Tuning a nanobody against an Aquimarina DUF1064 protein

The target is a DUF1064 domain-containing protein from Aquimarina, and the sequence used here may represent just one domain of it. The binding site combines a helical surface with neighboring strands and a bit of loop.

Target sequence: MREDFALHYADRRAKERGYDAYRIVYREFVIPAMGSLKFQAYNELWLVTHIDWGLMVKSDYGRYDHWYTKEIRENAHEHGDRIEIVNTRKYQRKIRFLQVILKTNTDDGSKT

The binder is a 123-residue nanobody, numbered sequentially rather than by an antibody scheme.

Starting sequence: QVQLQESGGGLVQAGSSLRLACAATGSIVLILTAGWYRQAPGKQRGMVAIINGAGNRIYADSVKGRFTISRDNAKNTVYLQMNSLKPEDTATYYCHADVIVENGGLYKRDDYWGQGTQVTVSS

Predicted structure:
């Protein structure tokens, strides 16, 4: 998804999940030929902003790969919790995310 | 902190045009929804025009076809082009915006009003 649209999406999703603030980290990963990377992203939203052909994203939120790229939907770009990125190609491939780290104004839980 | 500053108001004759600008300054990242509202003496503040994040525009019936809202995201500025002005358009015009702000890496939604700019249309 486009980066400015991803910010609109992140703000809406954070609010929907009961968070009134968040941090943004721009991530790019290079996935080795025929390899994979794994992440844990609890209390986060990972929004795919760019994906090279032949990569598959698997997460507790679902699967996003080249079969889904023809039908780009907002929910198909959102991943979280346990994330694995698998490269089905024999050369390295890139993926970019907007990593949304959910916060509240009272994260320490004691005082404002 | 974000400030909204309106400009472009003044005294004009009926049939004239004016262009209002609302410039957002400060810790703003993105304007989500913005709009122009007006309040004449003894009246409630009413919506004139709104532009949302998707670019959809909504106008009050009394200004359709005469007023145009637009935005320039690079300048964090929202405009109201007012054509074929009438004496009933006389009011203080206020800008309002929902925005994403950022301080120290922390992003959040907030909203702001401008201080208003006077538009007076004489017959």
């Amino acid at each position: 998804m486009r980066e400015d649209f991803a910010l609109h999406y992140a703000d809406r999703r954070a609010k929907e999940r009961g968070y009134d603030a968040y941090r943004i980290v721009y991530r790019e990963f290079v996935i080795p030929a025929m390899g994979s990377l794994k992440f844990q992203a609890y209390n986060e939203l990972w929004l795919v902003t760019h994906i090279d052909w032949g990569l598959m994203v698997k997460s507790d939120y679902g699967r996003y790969d080249h079969w889904y790229t023809k039908e780009i939907r907002e929910n198909a770009h959102e991943h979280g919790d346990r994330i694995e990125i698998v490269n089905t190609r024999k050369y390295q491939r890139k993926i970019r995310f907007l990593q949304v780290i959910l916060k509240t104004n009272t994260d320490d839980g004691s005082k404002t | 902190q974000v400030q909204l500053q309106e400009s472009g108001g003044g005294l004009v004759q009926a049939g004239s045009s004016l262009r209002l600008a609302c410039a957002a300054t400060g810790s703003i990242v993105l304007i989500l929804t913005a709009g122009w509202y007006r309040q004449a003496p003894g009246k409630q503040r009413g919506m004139v025009a709104i532009i949302n994040g998707a670019g959809n525009r909504i106008y009050a019936d009394s200004v359709k076809g005469r007023f145009t809202i637009s935005r320039d995201n690079a300048k964090n500025t929202v405009y109201l082009q007012m054509n074929s002005l009438k004496p009933e358009d006389t009011a203080t015009y206020y800008c309002h915006a929902d925005v994403i702000v950022e301080n120290g890496g922390l992003y959040k939604r907030d909203d702001y009003w401008g201080q208003g700019t006077q538009v007076t249309v004489s017959s």

In the starting model, the nanobody's CDR1 rests on the target's helix at His8, while CDR3 reaches from Asp11 across to strand residues Ala21 through Ile24. All structures and binding effects here are computed, and none has been checked by experiment. Each mutant is built from and compared with the best design so far, the incumbent. Substitutions always refer to the nanobody.

1. G53S replaces a CDR2 glycine that only grazes the target's His8. The substitution is predicted to be neutral, so the starting design stays. Ser53 forms a hydrogen bond to His8, but this apparently adds little.

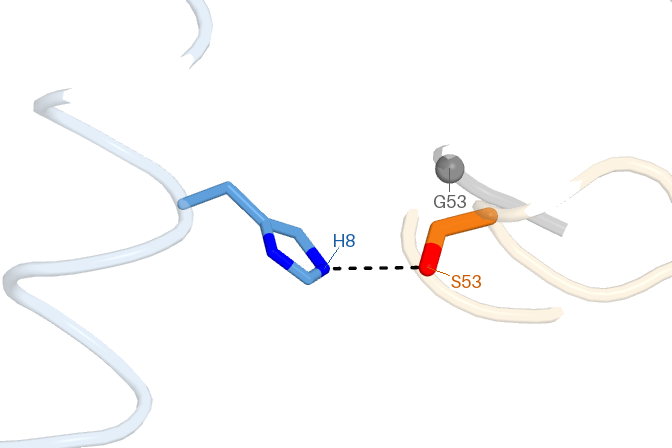
G53S beside the target's His8, with the old side chain gray, the new one orange and target residues blue. Throughout, dashed lines are the polar contacts of just the one model drawn; some don't hold up in repeat predictions, and the text doesn't count them.

2. G104S/R109N alters CDR3, where the Gly104 backbone hydrogen-bonds to the target's Arg23, and Arg109 lies against the target's Asp11 in a salt bridge, near the like-charged Lys15. Computed binding goes down. The mutant has no reliable placement on the target. Losing the salt bridge is a plausible cause, though the two substitutions cannot be separated.

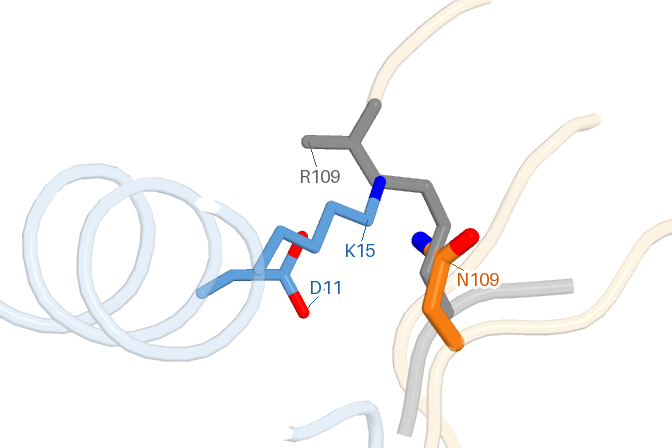
R109N with the target's Asp11 and Lys15.

3. G104E/Y107S pairs the same glycine with CDR3's Tyr107, which contacts the target's Tyr22 and Ile24 and makes a backbone-to-backbone hydrogen bond with Tyr22. Predicted binding is much weaker, and the model settles on no clear arrangement. Serine could keep the backbone bond but cannot cover the surface an aromatic ring does. The glutamate may contribute too.

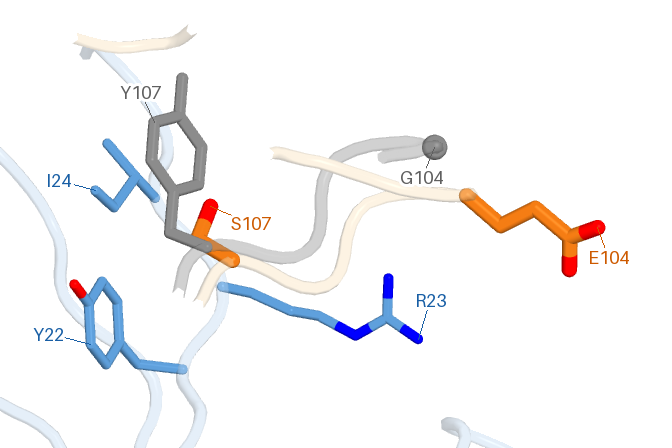
Y107S and G104E with the target's Tyr22, Arg23 and Ile24.

4. L30R/I100S changes Leu30 in CDR1 and Ile100 in CDR3, which sit against the target's His8 and Asp11, respectively. The pair is predicted to be severely damaging. No dependable complex emerges, possibly because a charged side chain and a small polar one replace hydrophobic packing on the helix.

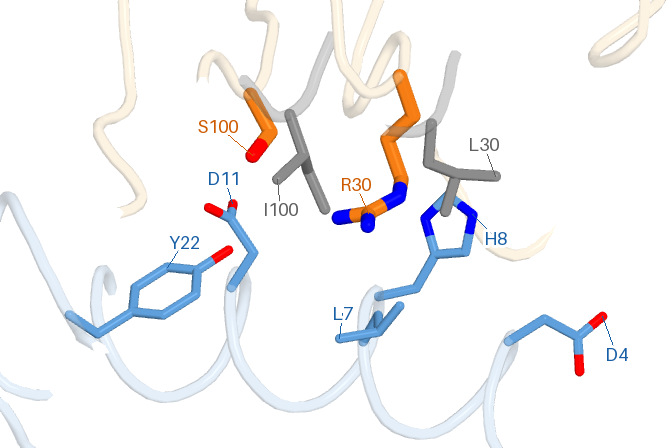
L30R and I100S with the target's Asp4, Leu7, His8, Asp11 and Tyr22.

5. V29A shortens a CDR1 residue that just brushes the target's Leu7. It is predicted to be beneficial, and this mutant becomes the incumbent. Ala29 touches Leu7 as lightly as valine did, so its own contacts do not explain the gain. Nanobody residues Leu30 and Ile100 now also lie against Leu7, which may reflect a slightly closer fit.

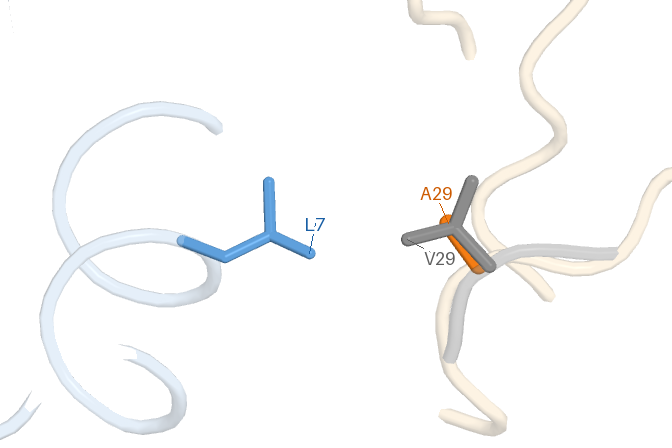
V29A beside the target's Leu7.

6. L30I/I100M returns to those two residues, with Leu30 on the target's Leu7 and His8, and Ile100 on its Leu7 and Asp11. Computed binding drops sharply, leaving the docking uncertain. Both replacements are hydrophobic, so side-chain shape probably matters at one or both positions.

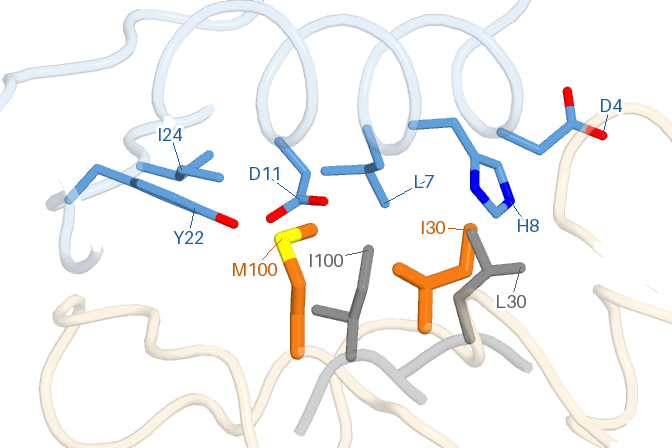
I100M and L30I with the target's Asp4, Leu7, His8, Asp11, Tyr22 and Ile24.

7. R109Y exchanges the arginine that pairs with the target's Asp11 for an aromatic residue. This is predicted to diminish binding greatly, and no convincing complex forms in the model. With only one substitution, the loss belongs to position 109. The likely reason is that tyrosine cannot supply a positive charge opposite the aspartate.

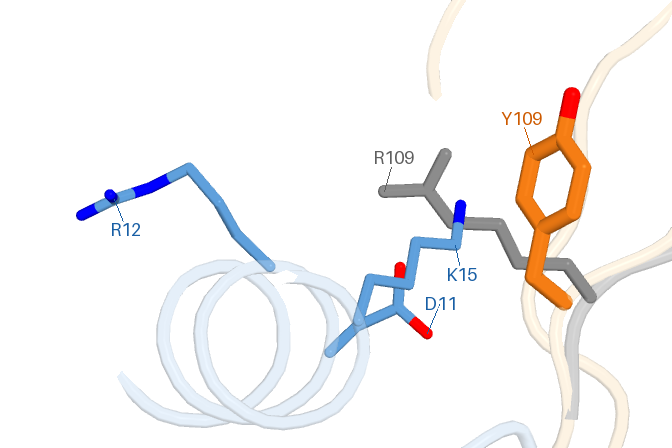
R109Y with the target's Asp11, Arg12 and Lys15.

8. K108R swaps one basic residue for another where CDR3 leans on the target's Ala21. Predicted binding is about the same, and the incumbent keeps its lysine. Arg108 rests on Ala21 too, suggesting that either long side chain can provide this contact.

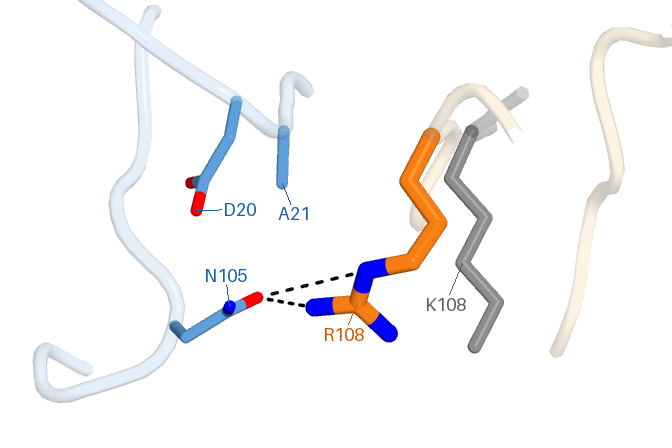
K108R with the target's Asp20, Ala21 and Asn105.

9. L30I/L106G combines a change over the target's Leu7 and His8 with one at CDR3's Leu106, which nestles against the target's Ala21, Arg23 and Lys103. The combination is predicted to be strongly deleterious, with no trustworthy binding geometry. Glycine removes the whole side chain and probably loosens the loop, but L30I also appears in mutant 6 and could share the blame.

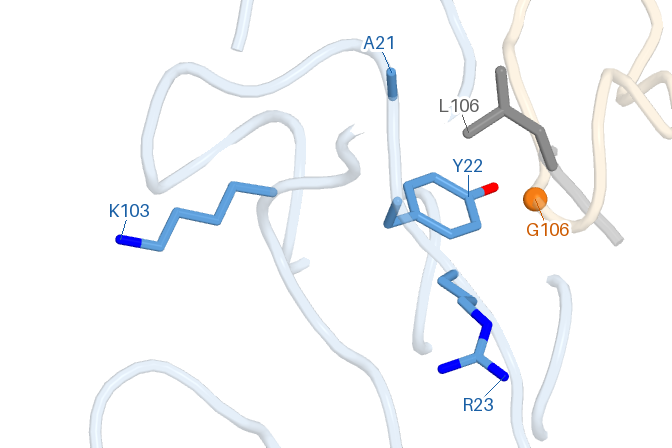
L106G with the target's Ala21, Tyr22, Arg23 and Lys103.

10. G104N adds a side chain where the nanobody's backbone bonds to the target's Arg23. The substitution is predicted to be tolerated, without displacing the incumbent. Asn104 keeps the hydrogen bond, which needs only main-chain atoms. Glycine is thus not essential here, although asparagine is unusually good at adopting glycine-like backbone angles.

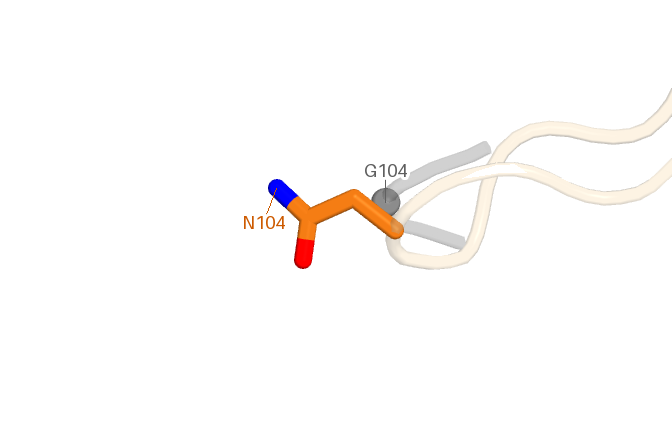
G104N, with no target residue close enough to be drawn.

11. L30H/R109I changes both the leucine on the target's Leu7 and His8 and the arginine paired with its Asp11. Computed binding falls steeply, and the nanobody's position is left unresolved. Removing the positive charge could be enough, judging from mutant 7, so the histidine's effect is unknown.

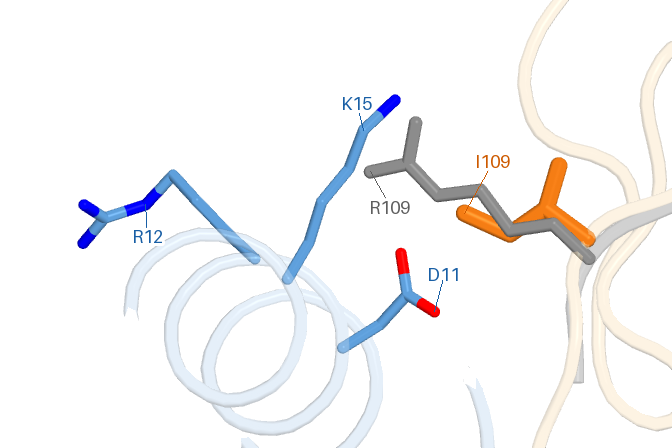
R109I, laid onto the earlier design's pose, with the target's Asp11, Arg12 and Lys15.

12. E102L/D110G replaces two acidic CDR3 residues, neither in steady contact with the target. The pair is predicted to boost binding, and both substitutions join V29A in the new incumbent. The new residues make no consistent contact either. Elsewhere in the nanobody, Leu30 reaches the target's Asp4, Leu106 adds its Tyr22, and Gly105 regains the backbone hydrogen bond to Arg23 seen in the starting design. Arg109 loses its packing against Asp11 but keeps the salt bridge. The loop may settle differently, or less negative charge may suit the site's acidic residues, but neither substitution can be credited alone.

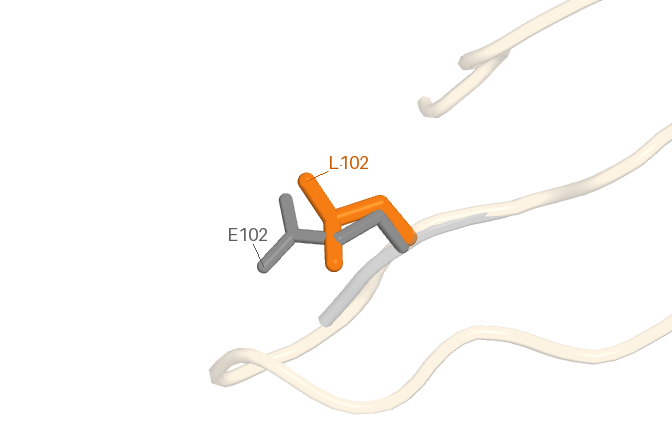
E102L, with no target residue near enough to be drawn.

13. G53N/I100D alters the glycine at the edge of the target's His8 and the isoleucine covering its Leu7 and Asp11. Predicted binding is far weaker, and the model offers no credible docking. Aspartate at 100 would trade hydrophobic packing for a negative charge beside Asp11, a likely penalty, though the asparagine's part is untested.

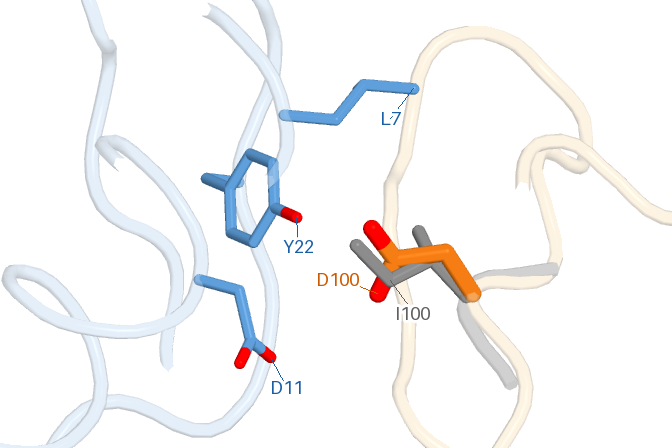
I100D, laid onto the earlier design's pose, with the target's Leu7, Asp11 and Tyr22.

14. G104D/G105R replaces both CDR3 glycines whose backbones hydrogen-bond to the target's Arg23. The result is predicted to be damaging. Asp104 has no lasting contact, and Arg105 brings its positive charge close to Arg23. The nanobody's Leu30 slips off Asp4, while Arg109 lies against Asp11 again. Lost backbone bonds and charge repulsion probably both contribute.

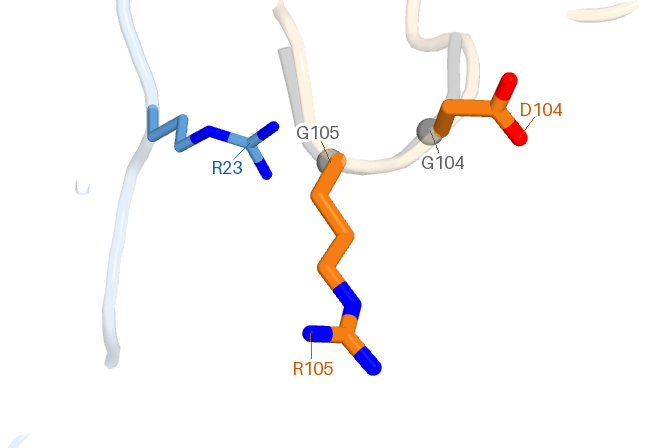
G105R and G104D with the target's Arg23.

15. K108V/R109S changes the lysine on the target's Ala21 and the arginine bridging to its Asp11. Computed binding goes down substantially. Val108 touches the target's Asn105 instead, Ser109 hydrogen-bonds to Asp11 and Lys15, and Leu30 loses contact with Asp4. These neutral hydrogen bonds seem a poor substitute for the salt bridge, even with the repulsion from Lys15 gone, although the valine may also cost something.

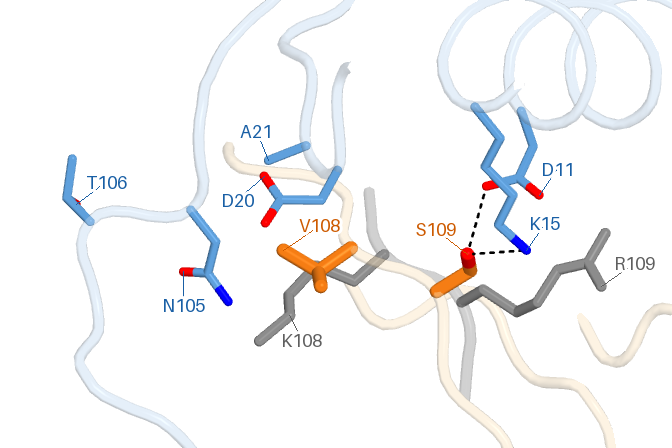
R109S and K108V with the target's Asp11, Lys15, Asp20, Ala21, Asn105 and Thr106.

16. L102K/K108R revisits Leu102, which has no regular target contact, and Lys108, which rests on the target's Ala21. The pair is predicted to be advantageous and becomes the incumbent. Lys102 still has no steady partner, while Arg108 now forms a salt bridge with the target's Asp20 and a hydrogen bond to its Asn105. These contacts could explain the gain, but K108R alone was predicted to be neutral in mutant 8. Lys102 or the substitutions from mutant 12 may be needed for the benefit.

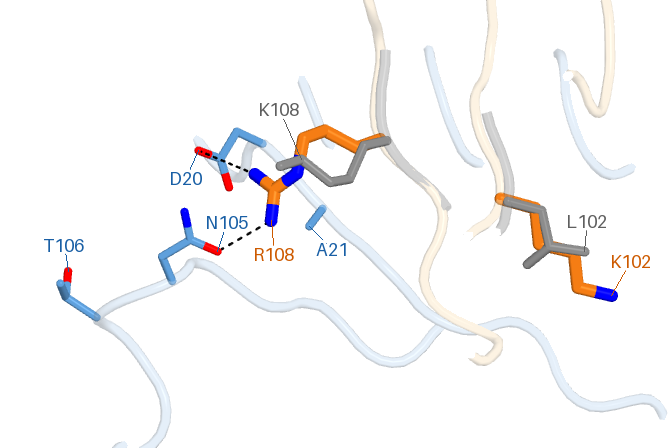
K108R and L102K with the target's Asp20, Ala21, Asn105 and Thr106.

The best design overall is mutant 16, which carries V29A/E102K/K108R/D110G relative to the start. Its predicted binding is far stronger than the starting design's, and confidence in the modeled interface is moderate.

Final sequence: QVQLQESGGGLVQAGSSLRLACAATGSIALILTAGWYRQAPGKQRGMVAIINGAGNRIYADSVKGRFTISRDNAKNTVYLQMNSLKPEDTATYYCHADVIVKNGGLYRRGDYWGQGTQVTVSS

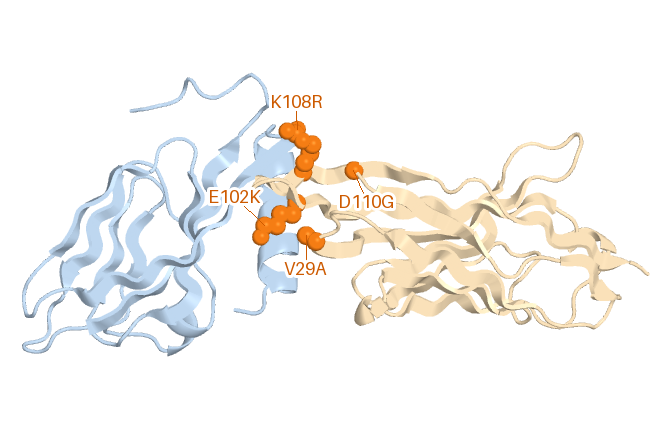
The final complex, with the target pale blue, the nanobody pale orange and side chains that differ from the start as orange spheres.

For this target, the predictions favor a binder that grips both helix and strand. On the helix, that means leucine at nanobody position 30 over the target's Asp4, Leu7 and His8, isoleucine at 100 over Leu7 and Asp11, and arginine at 109 paired with Asp11. Along the strand, they favor backbone hydrogen bonds from positions 104 and 105 to the target's Arg23, leucine at 106, and tyrosine at 107 against Tyr22 and Ile24. Arginine at 108 can reach the target's Asp20 and Asn105, and the best design also has a small residue at 29 and no acids at 102 or 110.

The clearest thing to avoid is an uncharged residue at 109. The predictions also disfavor polar or reshaped side chains at 30 and 100, truncation at 106 or 107, and charges at 104 and 105, though that evidence comes entirely from paired substitutions.